# Side-chain replacements in a minibinder against FliT

The target is the flagellar protein FliT from Rhodanobacter sp.

Target sequence: MSDSGPPDLDRAVQLIGQMLDAARVGDWPRVTSLQPECDALLRRRYPAGESTRQVLLALQAQHRNLSELVAQARDGIARELARHAQTHRALSAYLDSSGAR

Starting binder: MKSLKELKLEILETQEEIMEDMMELIELMIEIVEAEMDEDVDEEESEELEAKLEKAIEKLLKNIKKFNRLITEYARQEEEEE

The two are predicted to dock like this:
Amino acid sequence: MSDSGPPDLDRAVQLIGQMLDAARVGDWPRVTSLQPECDALLRRRYPAGESTRQVLLALQAQHRNLSELVAQARDGIARELARHAQTHRALSAYLDSSGAR
Amino acid sequence: MKSLKELKLEILETQEEIMEDMMELIELMIEIVEAEMDEDVDEEESEELEAKLEKAIEKLLKNIKKFNRLITEYARQEEEEE
Repeated sequence: MSDSGPPDLDRAVQLIGQMLDAARVGDWPRVTSLQPECDALLRRRYPAGESTRQVLLALQAQHRNLSELVAQARDGIARELARHAQTHRALSAYLDSSGAR
Repeated sequence: MKSLKELKLEILETQEEIMEDMMELIELMIEIVEAEMDEDVDEEESEELEAKLEKAIEKLLKNIKKFNRLITEYARQEEEEE
């Protein structure tokens, strides 16, 4: 009878879901606090079986969603840094060329 | 000389590396489970997968240490700017 996955892997799916919720609202400290338990559960050995395989596939899909949110947050900050540097260069070039101020 | 915003970028870049490491770990776990279910896989192939898994875990742990160091530095620098 294989009606459910291993409890520890189900917990890892739950933790990834909580990390997703936290990432969506920008609560990165909460993502960080949840990660050690998730990591520890992923390092365990699980019995081979279709239910284990199915939970791992679900975990993979959910983790892909979290990775996308992390990449989006990183891109946003990188773009803010680039925009800030561009604005500073434009202002400096304007001030140098005009001799004003 | 890193600003708070530059530290935040480095933290998120490291988080990205951690997510990639976790994905690799999950993929290896799937391969190991599928190999054990198939029974066509010999012991040598299974040992190679387990060795890859151990290396992936080691890589993940290194990036987690780097991440925690950056978080600590961010918190320390944020407090000084108040």

Every structure and every change in binding described here comes from computation, not from experiment.

## 1. Glu6Lys and Ile57Phe

The starting binder is the first template, and the mutant carrying Glu6Lys and Ile57Phe ranks worse. On binder helix 1, Lys6 touches target Leu81 as glutamate did. On helix 2, Ile57 only grazed target Arg43, whereas phenylalanine lies against both Arg43 and Leu42. However, binder Ile26 loses target Leu42, and binder Met19 loses target Val70. The ring may disturb existing packing, although the charge reversal could also contribute.

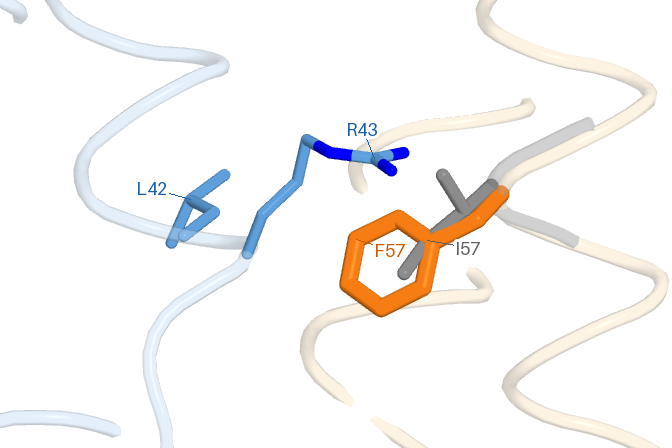
Ile57Phe beside target Leu42 and Arg43, with the old side chain gray, the new one orange and target residues blue. The close-ups each come from a single predicted structure, whose polar contacts are dashed; some don't hold up in repeat predictions, and the text doesn't count them.

## 2. Glu50Ser and Leu61Tyr

Predicted affinity falls with Glu50Ser and Leu61Tyr, both on helix 2. Serine cannot keep the salt bridge from Glu50 to target Arg45, and tyrosine finds no lasting partner where Leu61 brushed target Arg43. The lost charge pair is a plausible cause, but the two replacements are not separated.

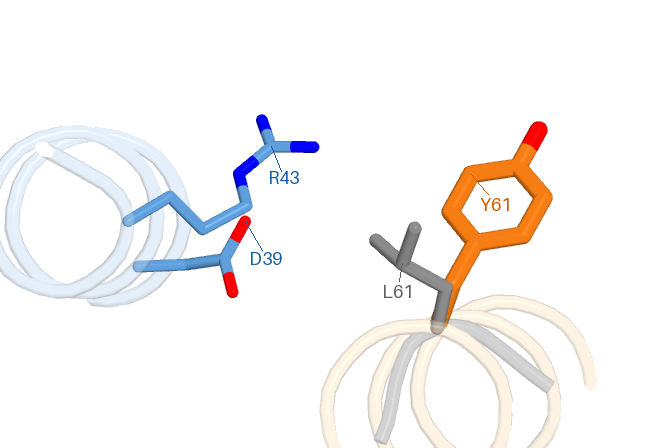
Leu61Tyr with target Asp39 and Arg43.

## 3. Leu60Trp

The single mutant Leu60Trp ranks worse. Leucine scarcely reached target Asp39, while tryptophan spreads across Cys38, Asp39 and Leu42. Binder Lys5 also gains a hydrogen bond to target His84, but binder Leu9 loses target Ile77, and binder Val33 and Glu36 lose target Ala48. A bulky ring on helix 2 may therefore gain local contact by unseating helix 1.

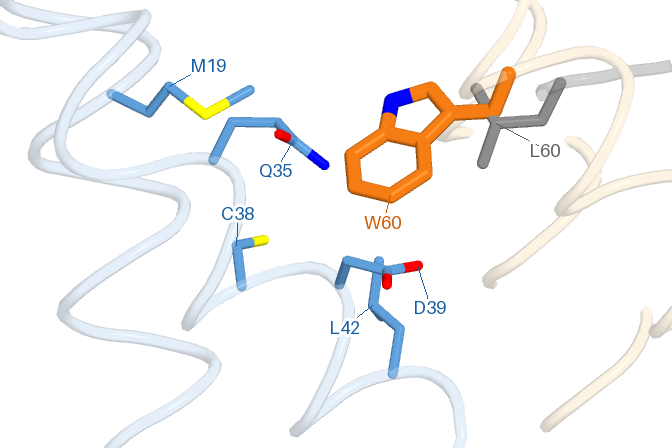
Leu60Trp among target Gln35, Cys38, Asp39 and Leu42.

## 4. Leu9Ser and Glu16Lys

With Leu9Ser and Glu16Lys, predicted affinity falls sharply. Leu9 covered target Arg74, Ile77, Ala78 and Leu81, while Glu16 touched target Ala71 and formed a salt bridge with Arg74. Neither new residue holds a contact, and the bridge from binder Lys5 to target Glu80 also disappears. Serine removes hydrophobic surface and lysine brings like charges together, so either could loosen this end of helix 1.

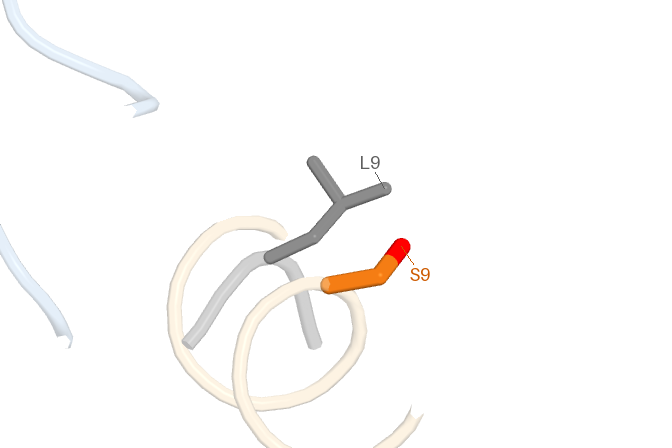
Leu9Ser, with the old binder superimposed on the new pose and no target residue near enough to draw.

## 5. Ile26Arg and Glu36Lys

The mutant combining Ile26Arg and Glu36Lys ranks far worse, and its position on the target cannot be modelled reliably. In the template, Ile26 nestles among target Leu42, Leu59, Gln60 and His63, and Glu36 touches target Ala48. Burying a long, charged arginine in the isoleucine's place is probably costly, though the lysine's share is unknown.

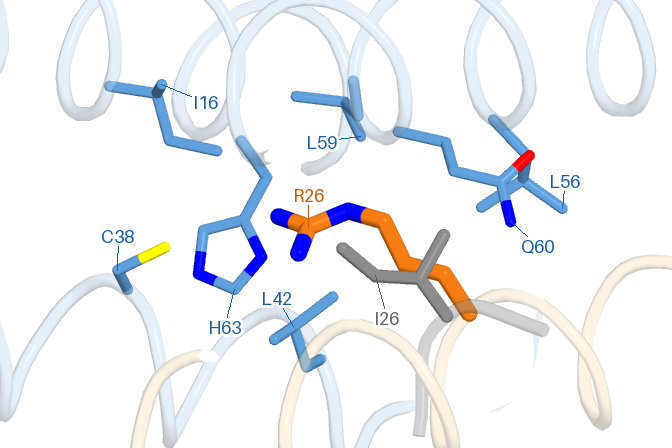
Ile26Arg with target Leu42, Leu59, Gln60 and His63.

## 6. Glu16Val and Met29Gln

Predicted affinity rises with Glu16Val and Met29Gln. Valine gives up the salt bridge to target Arg74 but lies against Val70, Ala71 and Arg74, whose long side chain offers nonpolar surface too. Glutamine keeps methionine's contact with target Leu56 and exchanges the one with Tyr46 for hydrogen bonds to the backbone of Leu42 and Arg44. An amide suits such exposed backbone groups. Either replacement may supply the gain, and the double mutant becomes the template.

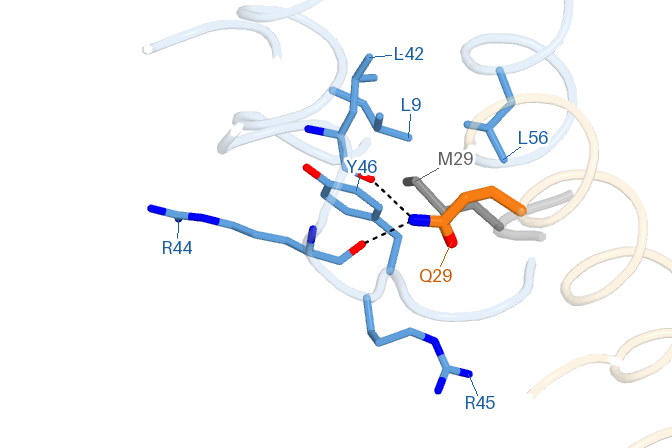
Met29Gln near target Leu42, Arg44, Tyr46 and Leu56.

## 7. Leu61Asp

Leu61Asp leaves predicted affinity essentially unchanged. The leucine rested against target Arg43, and aspartate forms a salt bridge with it instead. Meanwhile, binder Leu60 loses Arg43 and binder Ile64 loses target Asp39. The new charge pair may simply offset the lost packing, and the template is retained.

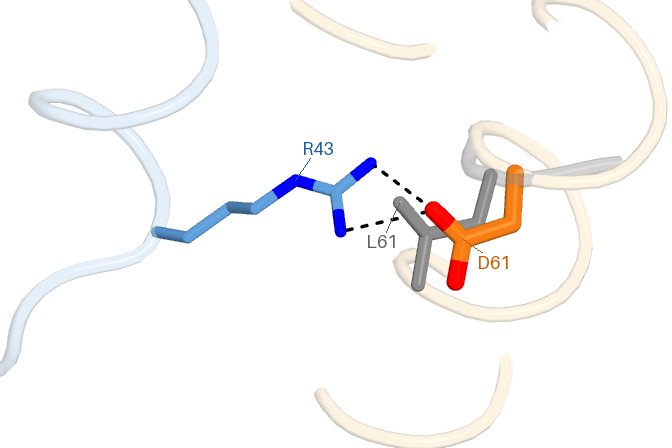
Leu61Asp beside target Arg43.

## 8. Ile26Phe and Ile30His

Introducing Ile26Phe and Ile30His produces a steep fall in predicted affinity, with no dependable model of the complex. These isoleucines lie a helical turn apart, with Ile26 against target Leu42, Leu59, Gln60 and His63, and Ile30 against Leu56, Leu57 and Gln60. Phenylalanine is hydrophobic as well, so the difficulty may lie in fitting rigid rings here, or in the polarity of histidine.

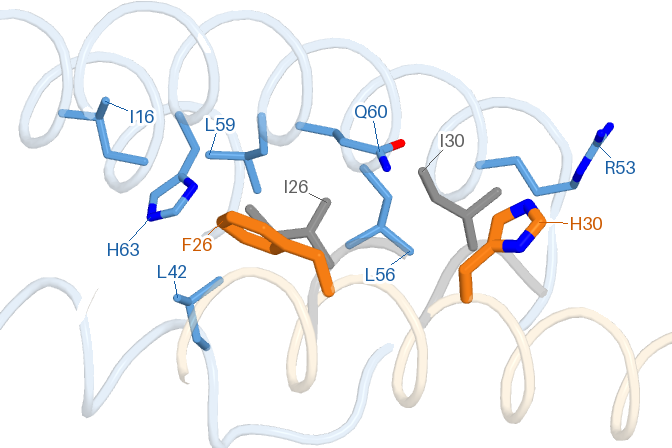
Ile26Phe and Ile30His facing target Leu42, Leu56, Leu59, Gln60 and His63.

## 9. Leu60Thr

The Leu60Thr mutant ranks worse. In the current template, Leu60 leans on target Arg43. The shorter, more polar threonine keeps no regular contact, and binder Leu25 also loses target Leu42. Since tryptophan fared worse too, this position seems to prefer a nonpolar side chain of intermediate size.

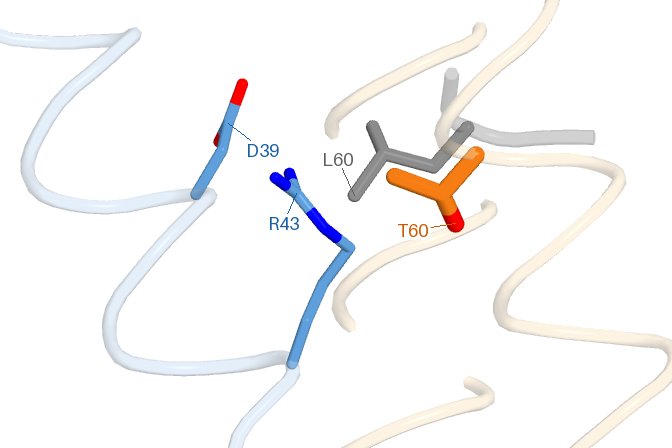
Leu60Thr with target Asp39 and Arg43.

## 10. Val16Leu and Leu25Glu

Val16Leu together with Leu25Glu lowers predicted affinity. Leu16 meets the same target residues as valine: Val70, Ala71 and Arg74. Glu25 keeps the contact with target Leu42 and adds Arg43, including a backbone hydrogen bond. Yet binder Met19, Ile30 and Val33 lose target Val70, Gln60 and Arg53, respectively. Extra bulk at 16 or a charge beside target Leu42 could be disturbing the fit of helix 1.

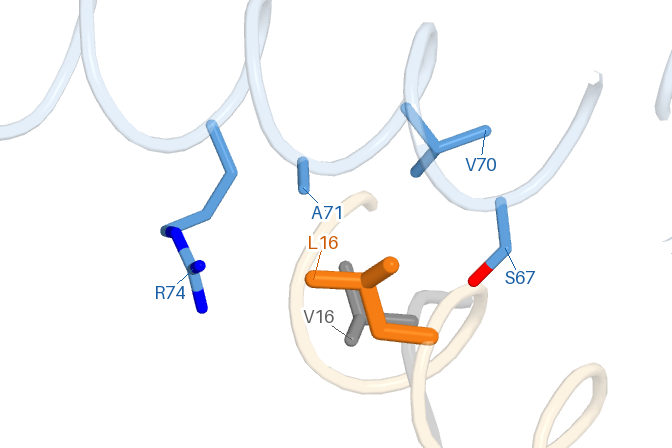
Val16Leu against target Val70, Ala71 and Arg74.

## 11. Gln29Tyr and Ile30Ser

A mutant with Gln29Tyr and Ile30Ser ranks far worse and yields no trustworthy binding arrangement. Tyrosine removes the amide that bonded to the backbone of target Leu42 and Arg44. Serine is too small and polar to cover target Leu56 and Leu57 as isoleucine did. Either loss might explain the result.

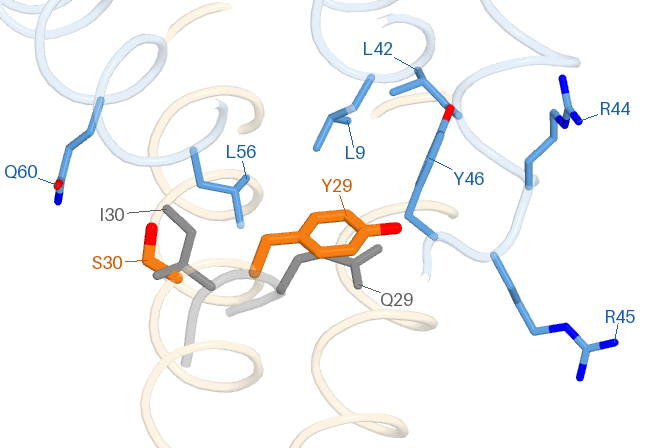
Gln29Tyr and Ile30Ser near target Leu42, Arg44, Leu56 and Gln60.

## 12. Val16Thr and Leu60Trp

Predicted affinity drops steeply when Val16Thr is paired with Leu60Trp. Threonine resembles valine in shape but has a hydroxyl in place of a methyl group, and it only skims target Val70, Ala71 and Arg74. Trp60 trades target Arg43 for Asp39, while binder Leu25, Glu36 and Leu61 all lose contacts. Tryptophan was already unfavorable in the earlier template, and polarity at 16 may add to the penalty.

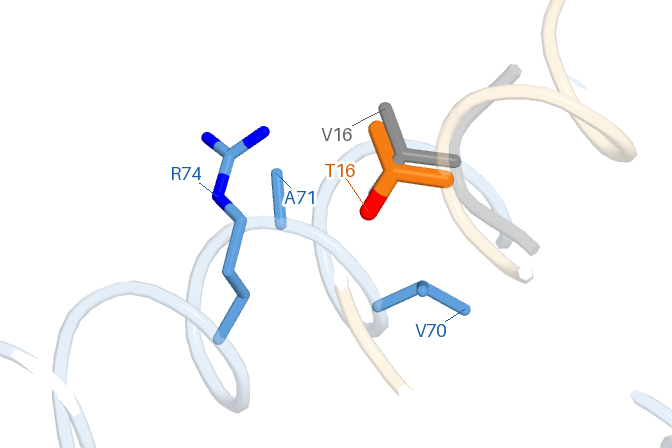
Val16Thr facing target Val70, Ala71 and Arg74.

## 13. Asn63Asp

The replacement Asn63Asp ranks about level with the template and is not kept. Neither side chain at this helix 2 position engages the target consistently, which probably explains why the added charge matters so little.

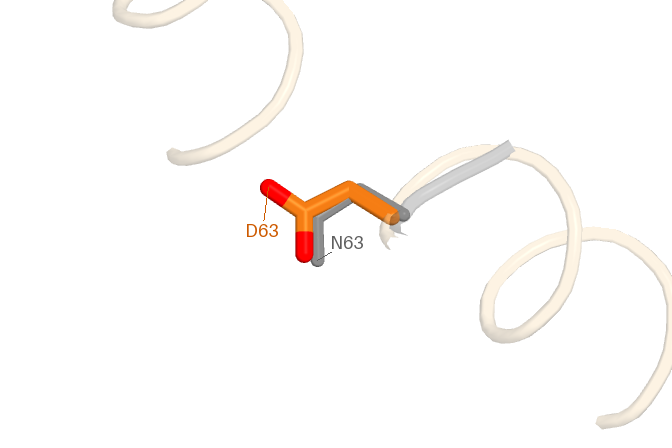
Asn63Asp, with no target residue close enough to be shown.

## 14. Leu12Phe

With Leu12Phe, predicted affinity rises. In the template, leucine touches target Ala73 and Arg74. Phenylalanine keeps both and extends to Trp28 and Ile77, apparently filling hydrophobic space that leucine left open. Because this replacement is made alone, it can be credited with the gain. The mutant becomes the template.

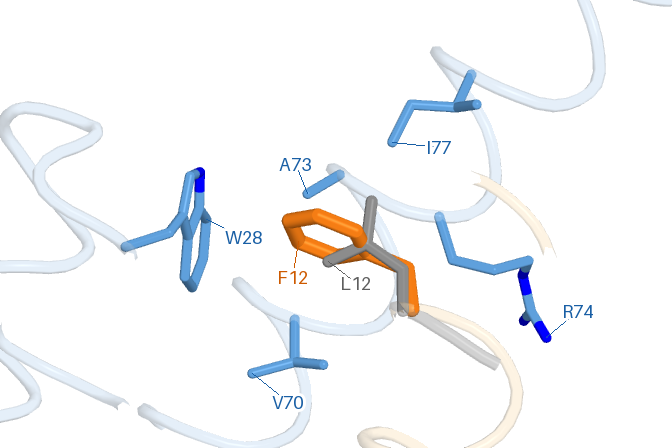
Leu12Phe among target Trp28, Ala73, Arg74 and Ile77.

## 15. Leu25Val and Ile30Asp

The pair Leu25Val and Ile30Asp ranks far worse. Val25 loses leucine's hold on target Leu42 and Arg43, and Asp30 loses Leu56, Leu57 and Gln60. The binder settles differently, breaking the hydrogen bond from its Gln15 to target Gln35 and the salt bridge from its Glu34 to target Arg53. A carboxylate is poorly suited to a leucine patch, although shortening residue 25 may also matter.

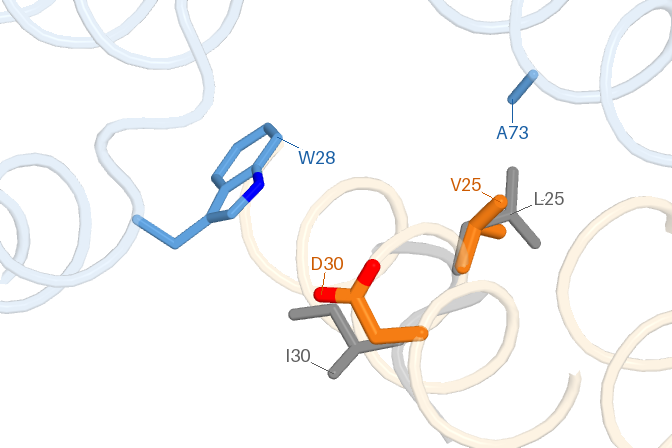
Ile30Asp and Leu25Val, with the old binder superimposed on the new pose and target Trp28 and Ala73 drawn.

## 16. Leu61Asp

Made in the template containing Phe12, Leu61Asp again has no appreciable effect on predicted affinity. Aspartate forms the same salt bridge with target Arg43, and binder Leu60 and Ile64 again lose their contacts. The exchange appears even in both backgrounds, and leucine stays.

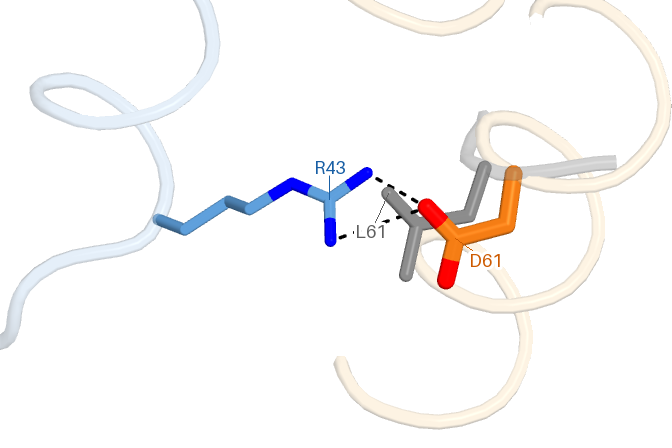
Leu61Asp next to target Arg43.

## 17. Glu36Val and Ile64Met

The mutant bearing Glu36Val and Ile64Met ranks about the same as the template, which is retained. Valine still touches target Ala48 but forfeits the salt bridge that Glu36 makes here with Arg45. Methionine has a lighter contact than isoleucine with target Asp39, which binder Leu60 now reaches. These contacts may be dispensable, or the effects may cancel.

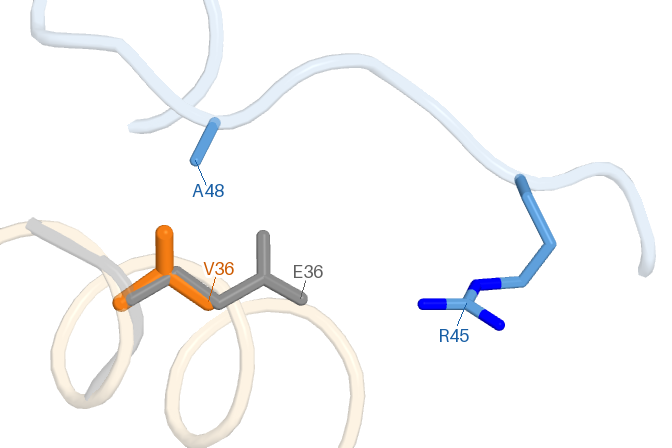
Glu36Val with target Arg45 and Ala48.

## 18. Phe12Tyr

Phe12Tyr makes predicted affinity fall. Tyrosine touches the same target residues as phenylalanine, namely Trp28, Ala73, Arg74 and Ile77, so the contacts do not explain the difference. One possibility is that the added hydroxyl is partly buried without a hydrogen-bonding partner.

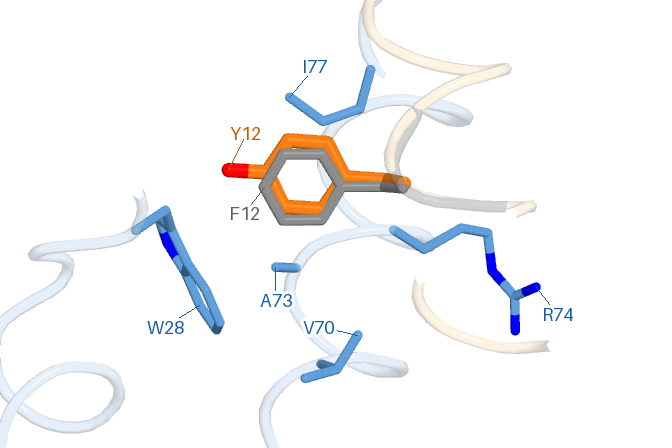
Phe12Tyr among target Trp28, Ala73, Arg74 and Ile77.

## The resulting design

The best design carries Leu12Phe, Glu16Val and Met29Gln. It ranks far better than the starting binder, and its interface is predicted with confidence.

Final binder: MKSLKELKLEIFETQVEIMEDMMELIELQIEIVEAEMDEDVDEEESEELEAKLEKAIEKLLKNIKKFNRLITEYARQEEEEE

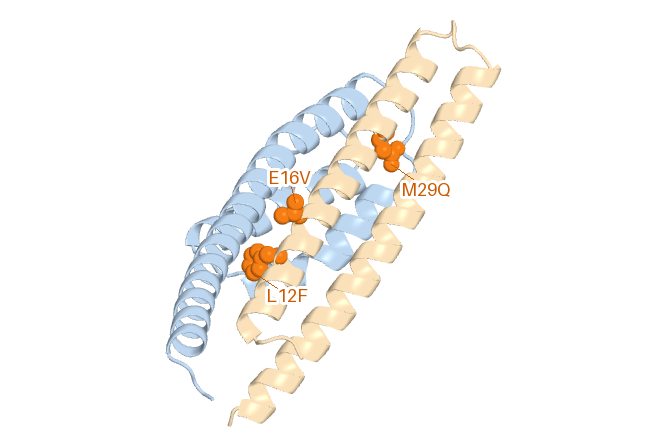
The final complex, with the target pale blue, the binder pale orange and side chains that differ from the start as orange spheres.

## What the predictions favor against FliT

Binder helix 1 carries most of the modelled interface. Toward its start, the predictions favor Leu9 against target Ile77 and Ala78, phenylalanine at 12 beside target Trp28, and a small nonpolar residue such as valine at 16 against target Val70 and Ala71. Farther along, they favor aliphatic Leu25, Ile26 and Ile30 over target Leu42, Leu56, Leu57 and Leu59, with Gln29 bonding to the target backbone. Apart from position 12, these preferences rest on paired replacements and are less certain. Binder Met19, Met22 and Met23 surround target His63 but remain untested.

Helix 2 plays a supporting part, with leucine preferred at 60 and aspartate tolerated at 61 and 63. The salt bridge from binder Glu50 to target Arg45 may be worth keeping, whereas the new one to target Arg43 brings no predicted gain.

The predictions argue against tyrosine at 12, tryptophan or threonine at 60, and, more tentatively, polar residues at 9 and 16 or charges, rings and small polar groups at 26 and 30. Added contacts are a poor guide when they come at the expense of packing along helix 1.